# Design review: a nanobody against Arabidopsis BOLA1

The target was the chloroplastic protein BOLA1 from Arabidopsis thaliana.

Target sequence: AMSSVEKTGSDSGAIENRASRMREKLQKELEPVELVIEDVSYQHAGHAGMKGRTDDETHFNVKIVSKGFEGMNLVKRHRLVYHLLREELDTGLHALSIVSKTPSESPSKD

Starting nanobody, numbered sequentially along the chain: EVQLVESGGGLVQPGGSLTLSCAASGSTISGYSMAWYRQAPGKKRELVAGITRTGFTLYMDSVKGRFTISRDNAKNSVYLQMNSLRAEDTAVYYCTAARGFAGLRGRAAYWGQGTLVTVSS

Folding the sequences together gives this model.
Amino acid sequence: AMSSVEKTGSDSGAIENRASRMREKLQKELEPVELVIEDVSYQHAGHAGMKGRTDDETHFNVKIVSKGFEGMNLVKRHRLVYHLLREELDTGLHALSIVSKTPSESPSKD
Amino acid sequence: EVQLVESGGGLVQPGGSLTLSCAASGSTISGYSMAWYRQAPGKKRELVAGITRTGFTLYMDSVKGRFTISRDNAKNSVYLQMNSLRAEDTAVYYCTAARGFAGLRGRAAYWGQGTLVTVSS
């Protein structure tokens, strides 16, 4: 039986955070052989230790290596990634830096 | 398990139009990314147009503006409207399906048997 969903005191829960939602969305559509999602919001936080925290999840660097990009120029790849993450962009993701490659463009991995 | 059957191919003159249909059975297509590929004799199969589960569309450059992919999940079907046809569009056209967009490039994608489009005067 399924228990009710409950908010925890820890803010690192995989179901609730933006990085986990981004990972799920990218994994389902792009099945990447390499996926790095780095929350860099702390680099853009002002002196916000008393109010806002790096837990905003507003700024991310994302690297995606996927066969899904075959036959696509960079503009098409970025459009697809922005489409896949549109709900995050609408609800607080402020900046997204994307590296998008096919496996043949990234020879250090299979 | 999804099975895909294409129809609508035929002989058409340059500048003409055709609509290809792809009827799916066995599973609903709502959970699938779909695409049309084509293969001319002696050439490699190439992606013509794709549509994700959420409706994002993508076209090869040579068909953009002339071809439109669409899906109707209620009818479990995918369509390719082909306008301003050219001789270079002559090929067997295949409907494909996969769980994610990247899966369309993989060995586990589902494929129809194809429908022949011939563009000739």
């Amino acid at each position: 039986a399924m228990s009710s969903v409950e908010k925890t005191g820890s803010d690192s829960g995989a179901i609730e955070n933006r990085a986990s939602r981004m990972r799920e969305k990218l994994q389902k559509e792009l099945e990447p052989v390499e996926l790095v999602i780095e929350d860099v919001s702390y680099q853009h936080a002002g002196h916000a230790g008393m109010k806002g925290r790096t837990d905003d999840e507003t700024h991310f660097n994302v690297k995606i290596v996927s066969k899904g990009f075959e036959g696509m120029n960079l503009v098409k790849r970025h459009r697809l990634v922005y489409h896949l993450l549109r709900e995050e962009l609408d609800t607080g993701l402020h900046a997204l830096s994307i590296v998008s490659k096919t496996p043949s463009e990234s020879p250090s991995k299979d | 398990e999804v099975q895909l059957v294409e129809s609508g191919g035929g002989l058409v003159q340059p500048g003409g139009s055709l609509t290809l249909s792809c009827a799916a059975s066995g599973s609903t297509i709502s959970g699938y990314s779909m695409a049309w590929y084509r293969q001319a004799p002696g050439k490699k199969r190439e992606l013509v147009a794709g549509i994700t589960r959420t409706g994002f569309t993508l076209y090869m450059d040579s068909v953009k503006g002339r071809f439109t992919i669409s899906r109707d999940n209620a009818k479990n079907s995918v369509y390719l409207q082909m306008n301003s046809l050219r001789a270079e569009d002559t090929a067997v056209y295949y409907c494909t399906a996969a769980r994610g967009f990247a899966g369309l490039r993989g060995r586990a994608a589902y494929w129809g048997q194809g429908t022949l489009v011939t563009v000739s005067s």

All structures and outcomes here were computed, and none was tested experimentally.

## 1. L58V+F101W

With L58V+F101W installed, the candidate was predicted to bind less well than the starting design, which remained the template. In CDR2, L58 had rested against target M72 and K76, which the shorter valine hardly reached. In CDR3, W101 kept the contacts of F101 with target E29 and L80 and added G68 and M72. Those gains apparently failed to offset the looser CDR2 packing and the lost salt bridge between binder D61 and target K76.

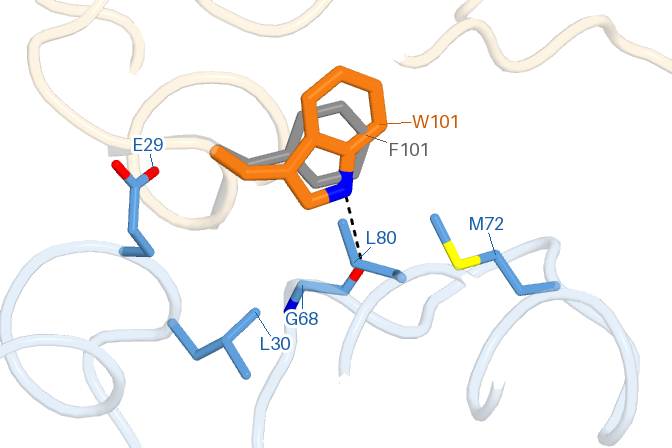
F101W beside target E29, G68, M72 and L80, with the old side chain gray, the new one orange and target residues blue. Each close-up shows one of several predicted models, with close polar atoms joined by dashes; the discussion ignores those that don't recur across predictions.

## 2. T54Y+R105S

For T54Y+R105S, predicted binding was far lower, and no reliable pose emerged. In the template, CDR2 residue T54 hydrogen-bonded to target H83, while CDR3 residue R105 lay along target K67 and G68 and bonded to the backbone of G68 and E70. Serine may have been too short to cover that surface, or tyrosine too bulky for its site.

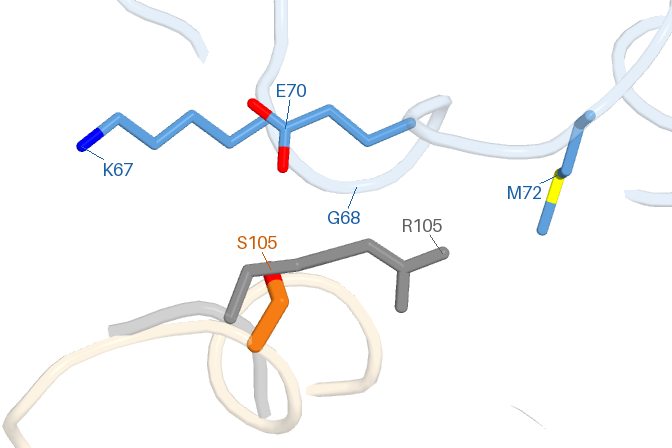
R105S beside target K67, G68, E70 and M72.

## 3. T54S+R105S

This candidate carried T54S+R105S. Modelled binding was greatly diminished, again without a dependable pose. Serine preserved the small size and hydroxyl of binder T54, so suspicion shifted toward the loss of the long R105 side chain, although R105S was never tested alone.

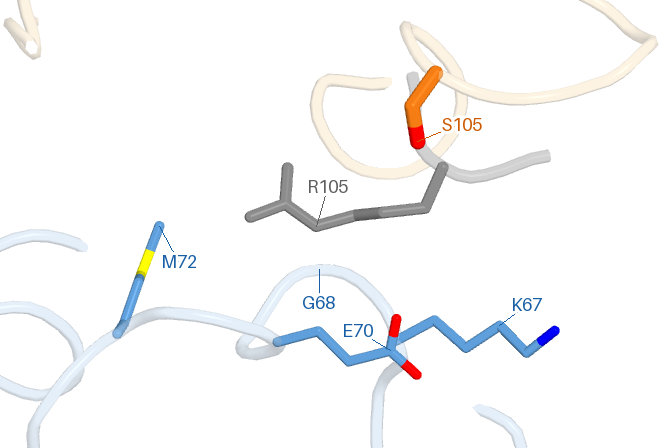
R105S with target K67, G68, E70 and M72.

## 4. T52S+L58N+A102P+R105S

With T52S+L58N+A102P+R105S installed, the nanobody was a far inferior binder in the prediction and could not be placed with confidence. Binder T52 had only grazed the target, but A102 in CDR3 had formed a main-chain hydrogen bond with target E29 and touched L30. Proline lacks an amide hydrogen and restricts the backbone, so it may have disrupted that pairing. The simultaneous changes at binder 58 and 105 left the cause open.

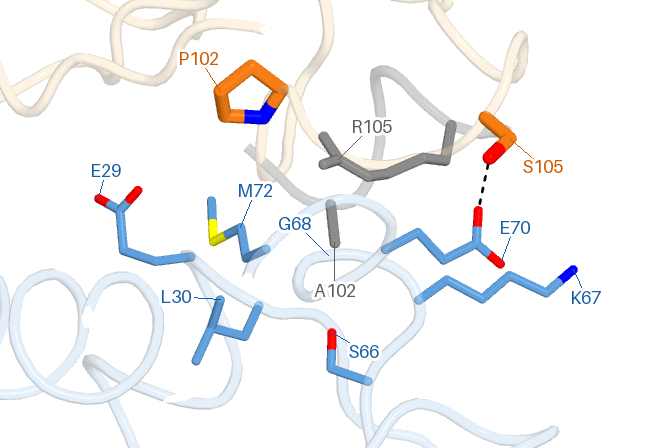
R105S and A102P near target E29, L30, K67, G68 and E70.

## 5. R53N+F56V

For R53N+F56V, computed binding was far lower, with no trustworthy pose. In the template's CDR2, R53 formed a salt bridge with target E29, and F56 lay against the target helix bearing R79, L80 and H83. Asparagine removed the charge, and valine probably could not span the surface that the ring had covered.

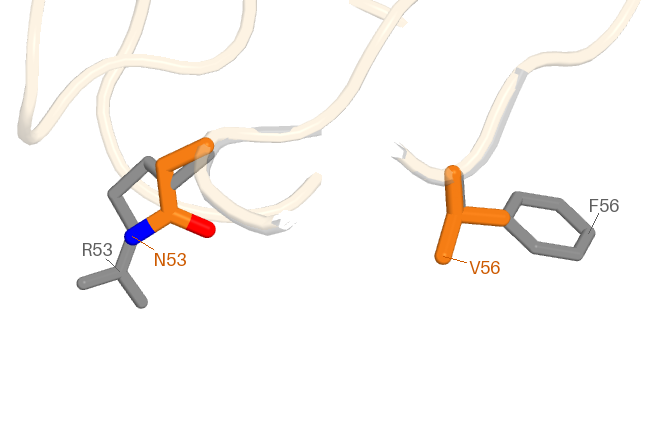
F56V and R53N, with the old binder laid onto the new pose and no target residue near enough to draw.

## 6. T52I+R105F

Here T52I+R105F was examined, and predicted binding was diminished. Binder I52 gained packing against target H83. F105 still covered target K67 and G68 but could not supply arginine's hydrogen bonds to the backbone. Binder S33 also lost its bond to target E29, and binder L58 its contact with target K76. These losses plausibly outweighed the new packing.

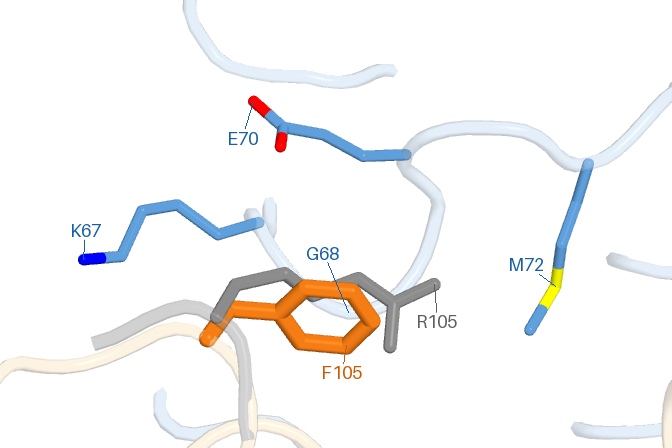
R105F beside target K67, G68, E70 and M72.

## 7. T52K+R105M

With T52K+R105M installed, the candidate was expected to bind far more weakly, and its placement was uncertain. Lysine brought a long, charged side chain to a site where threonine had merely brushed target E29, L80 and H83. Methionine kept much of the reach of binder R105 but lacked its flat, hydrogen-bonding tip. Either substitution could have unsettled the interface.

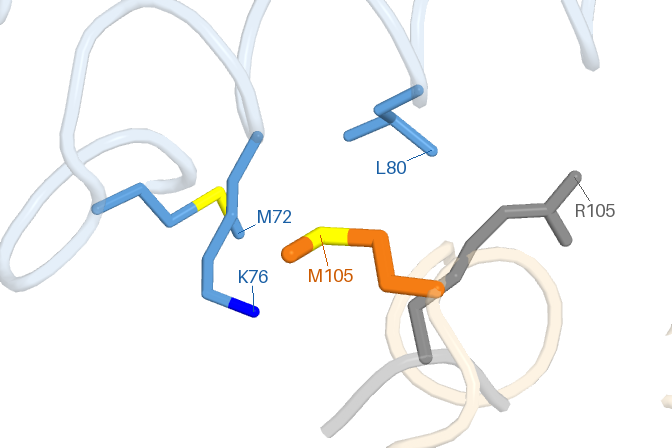
R105M near target M72, K76 and L80, with the old binder laid onto the new pose.

## 8. R53S+L58N+F101W+R105F

For R53S+L58N+F101W+R105F, predicted binding was higher, and this candidate became the template. W101 retained the backbone bonds to target E29, hydrogen-bonded to the target G68 backbone and nestled against G68, M72 and L80. Tryptophan offers a wider ring than phenylalanine, plus an NH donor. F105 covered target K67, G68 and E70, while N58 kept leucine's contacts with target M72 and K76. S53 gave up the salt bridge to target E29 but removed a positive charge near target K28.

F101W and R105F had each appeared in a losing candidate, so their value seemed to depend on the accompanying substitutions. None of the four could be credited alone.

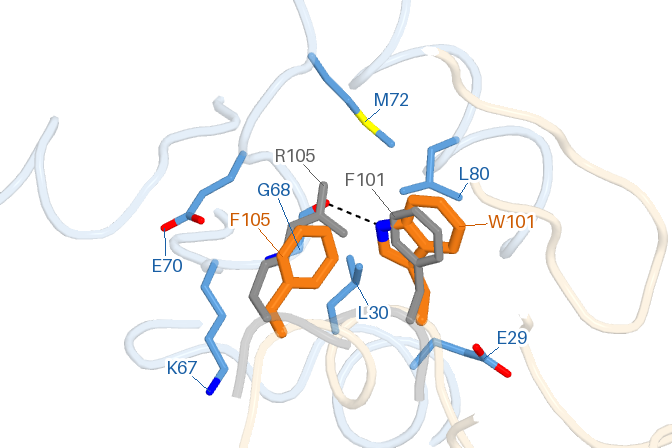
F101W and R105F among target E29, K67, G68, E70, M72 and L80.

## 9. G103Y+F105Q

This candidate introduced G103Y+F105Q. Computed binding fell far below that of the new template, and no convincing pose formed. Binder G103 had skimmed target E31, and tyrosine may have crowded that spot or altered the shape of CDR3. Glutamine meanwhile removed the ring that had covered target K67, G68 and E70.

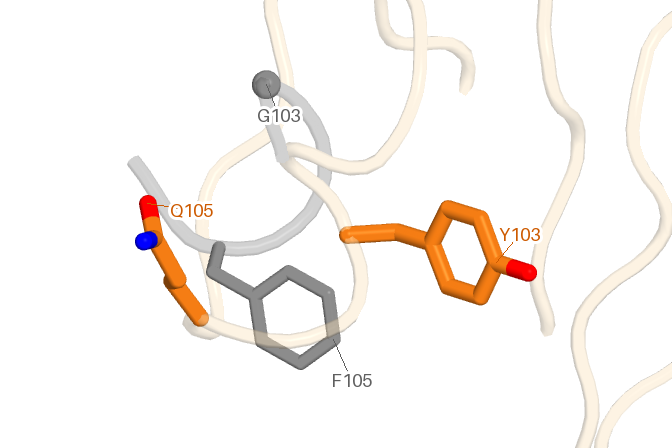
F105Q and G103Y, with the old binder overlaid on the new pose and no target residue within drawing range.

## 10. F56L+F105H

With F56L+F105H installed, the nanobody was modelled as a far poorer binder, without a reliable pose. F56 had spanned target K76, R79, L80 and H83, and leucine offered less surface for that helix. Histidine kept a ring at binder 105, but a smaller, more polar one. Reduced packing at either site was a plausible cause.

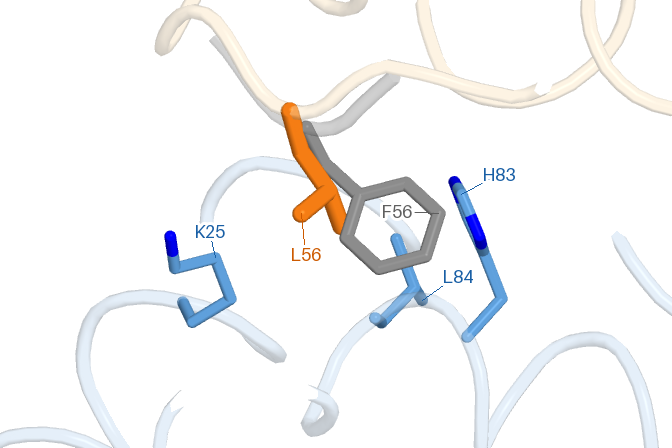
F56L near target K25, H83 and L84, with the old binder laid onto the new pose.

## 11. T54D+A102H

For T54D+A102H, predicted binding was far lower. Yet D54 kept the hydrogen bond to target H83 and formed a salt bridge with target R86, while H102 retained alanine's contacts and added bonds to target E31 and the K28 and E29 backbone. The contacts did not explain the result, a warning against judging a design by its added polar bonds.

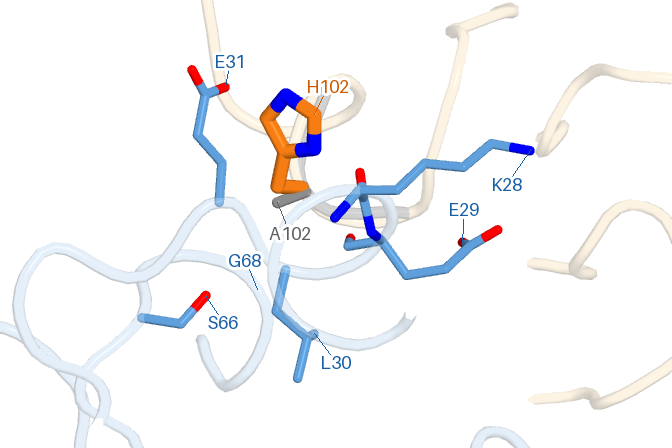
A102H beside target K28, E29, L30 and E31.

## 12. T54Q+G106Q

Here T54Q+G106Q was examined. Modelled binding was slightly enhanced, and both substitutions entered the template. The longer Q54 hydrogen-bonded to target R86 instead of H83, while binder T52 took over the bond to H83. In CDR3, Q106 only brushed target E31 and K67. The small gain could have come from either site.

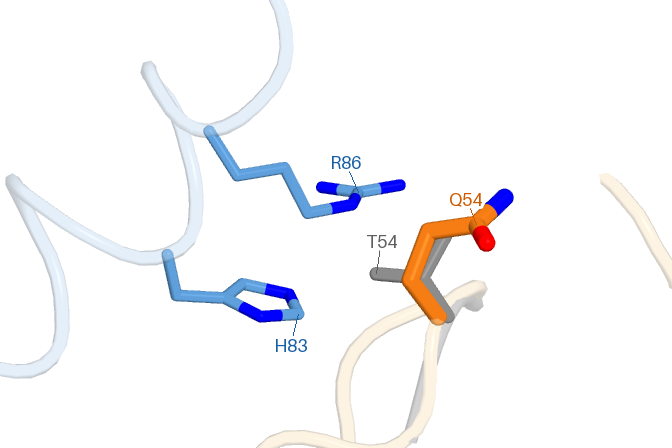
T54Q beside target H83 and R86.

## 13. T57E+Q106G

With T57E+Q106G installed, the candidate was a far inferior predicted binder with no settled pose. Neither replaced residue had made more than glancing contact with the target. Because earlier templates had tolerated G106, T57E in CDR2 was the likelier cause, even though nearby target K76 offered an opposite charge.

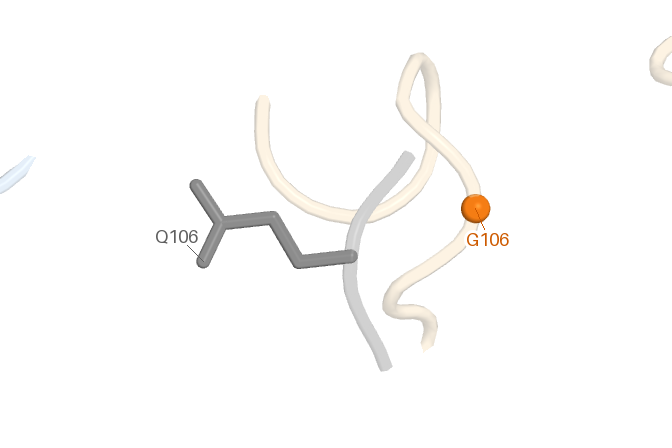
Q106G, with the old binder overlaid on the new pose and no target residue close enough to show.

## 14. N58L+F105R

For N58L+F105R, which restored two starting residues, computed binding was lower. L58 touched target L80 as well as M72, and R105 bonded to the target E70 backbone but no longer packed against K67 or E70. Binder Q54 also lost hold of target R86. The salt bridge from binder D61 to target K76 returned without rescuing the candidate, suggesting that it mattered less than the lost contacts.

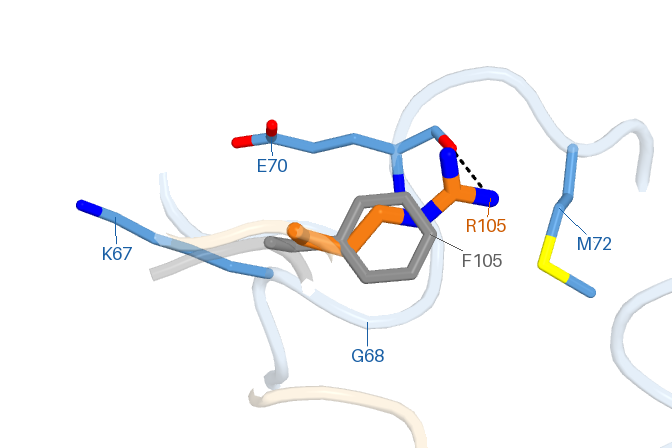
F105R beside target K67, G68, E70 and M72.

## 15. Q54T+A108S

This candidate carried Q54T+A108S. Predicted binding was slightly enhanced, and both substitutions were kept. T54 reclaimed the hydrogen bond to target H83 from binder T52 and still leaned on target R86. Binder 108, in CDR3, made no lasting target contact before or after, so the contacts gave no clear reason for the gain.

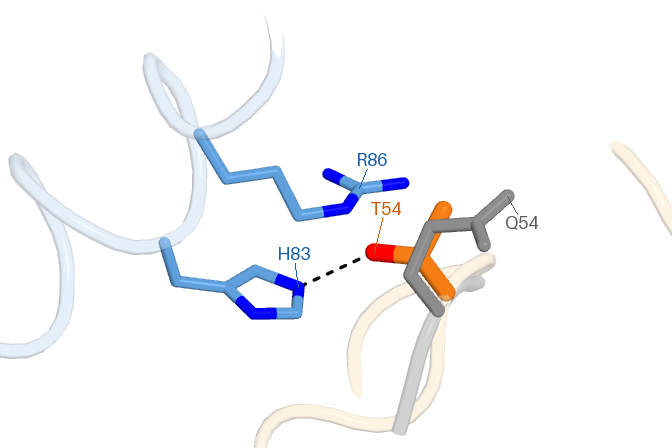
Q54T beside target H83 and R86.

## The resulting design and what the predictions favored

Candidate 15 was the best overall, with a confidently modelled interface and far better predicted binding than the start. It carried R53S+L58N+F101W+R105F+G106Q+A108S.

Final sequence: EVQLVESGGGLVQPGGSLTLSCAASGSTISGYSMAWYRQAPGKKRELVAGITSTGFTNYMDSVKGRFTISRDNAKNSVYLQMNSLRAEDTAVYYCTAARGWAGLFQRSAYWGQGTLVTVSS

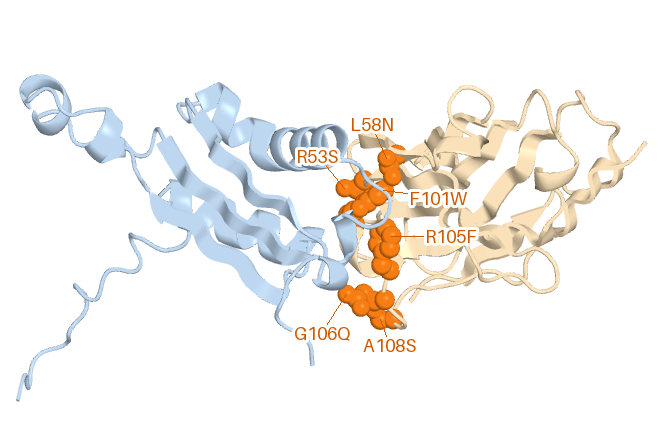
The whole final complex, with the target pale blue, the binder pale orange and side chains that differ from the start as orange spheres.

In CDR3, the predictions favored tryptophan at 101 against target G68, M72 and L80, and a small alanine at 102, with both backbones bonded to target E29. They favored a broad, flat side chain at 105 over target K67, G68 and E70, where phenylalanine featured in the best designs and arginine was tolerated. Binder Q106 added a hydrogen bond to target E31 in the final model.

In CDR2, they favored phenylalanine at 56 against target K76, R79, L80 and H83, and neutral, polar threonine or glutamine at 54 near target H83 and R86. Asparagine at 58 fitted against target M72 and K76, while the binder's T57 backbone bonded to that lysine.

They disfavored candidates with smaller aliphatic residues at binder 56, with serine, methionine, glutamine or histidine at 105, with proline or bulky residues at 102 and 103, or with acidic residues at 54 or 57. Salt bridges appeared dispensable. Every candidate combined substitutions, so these preferences for individual positions remained inferences.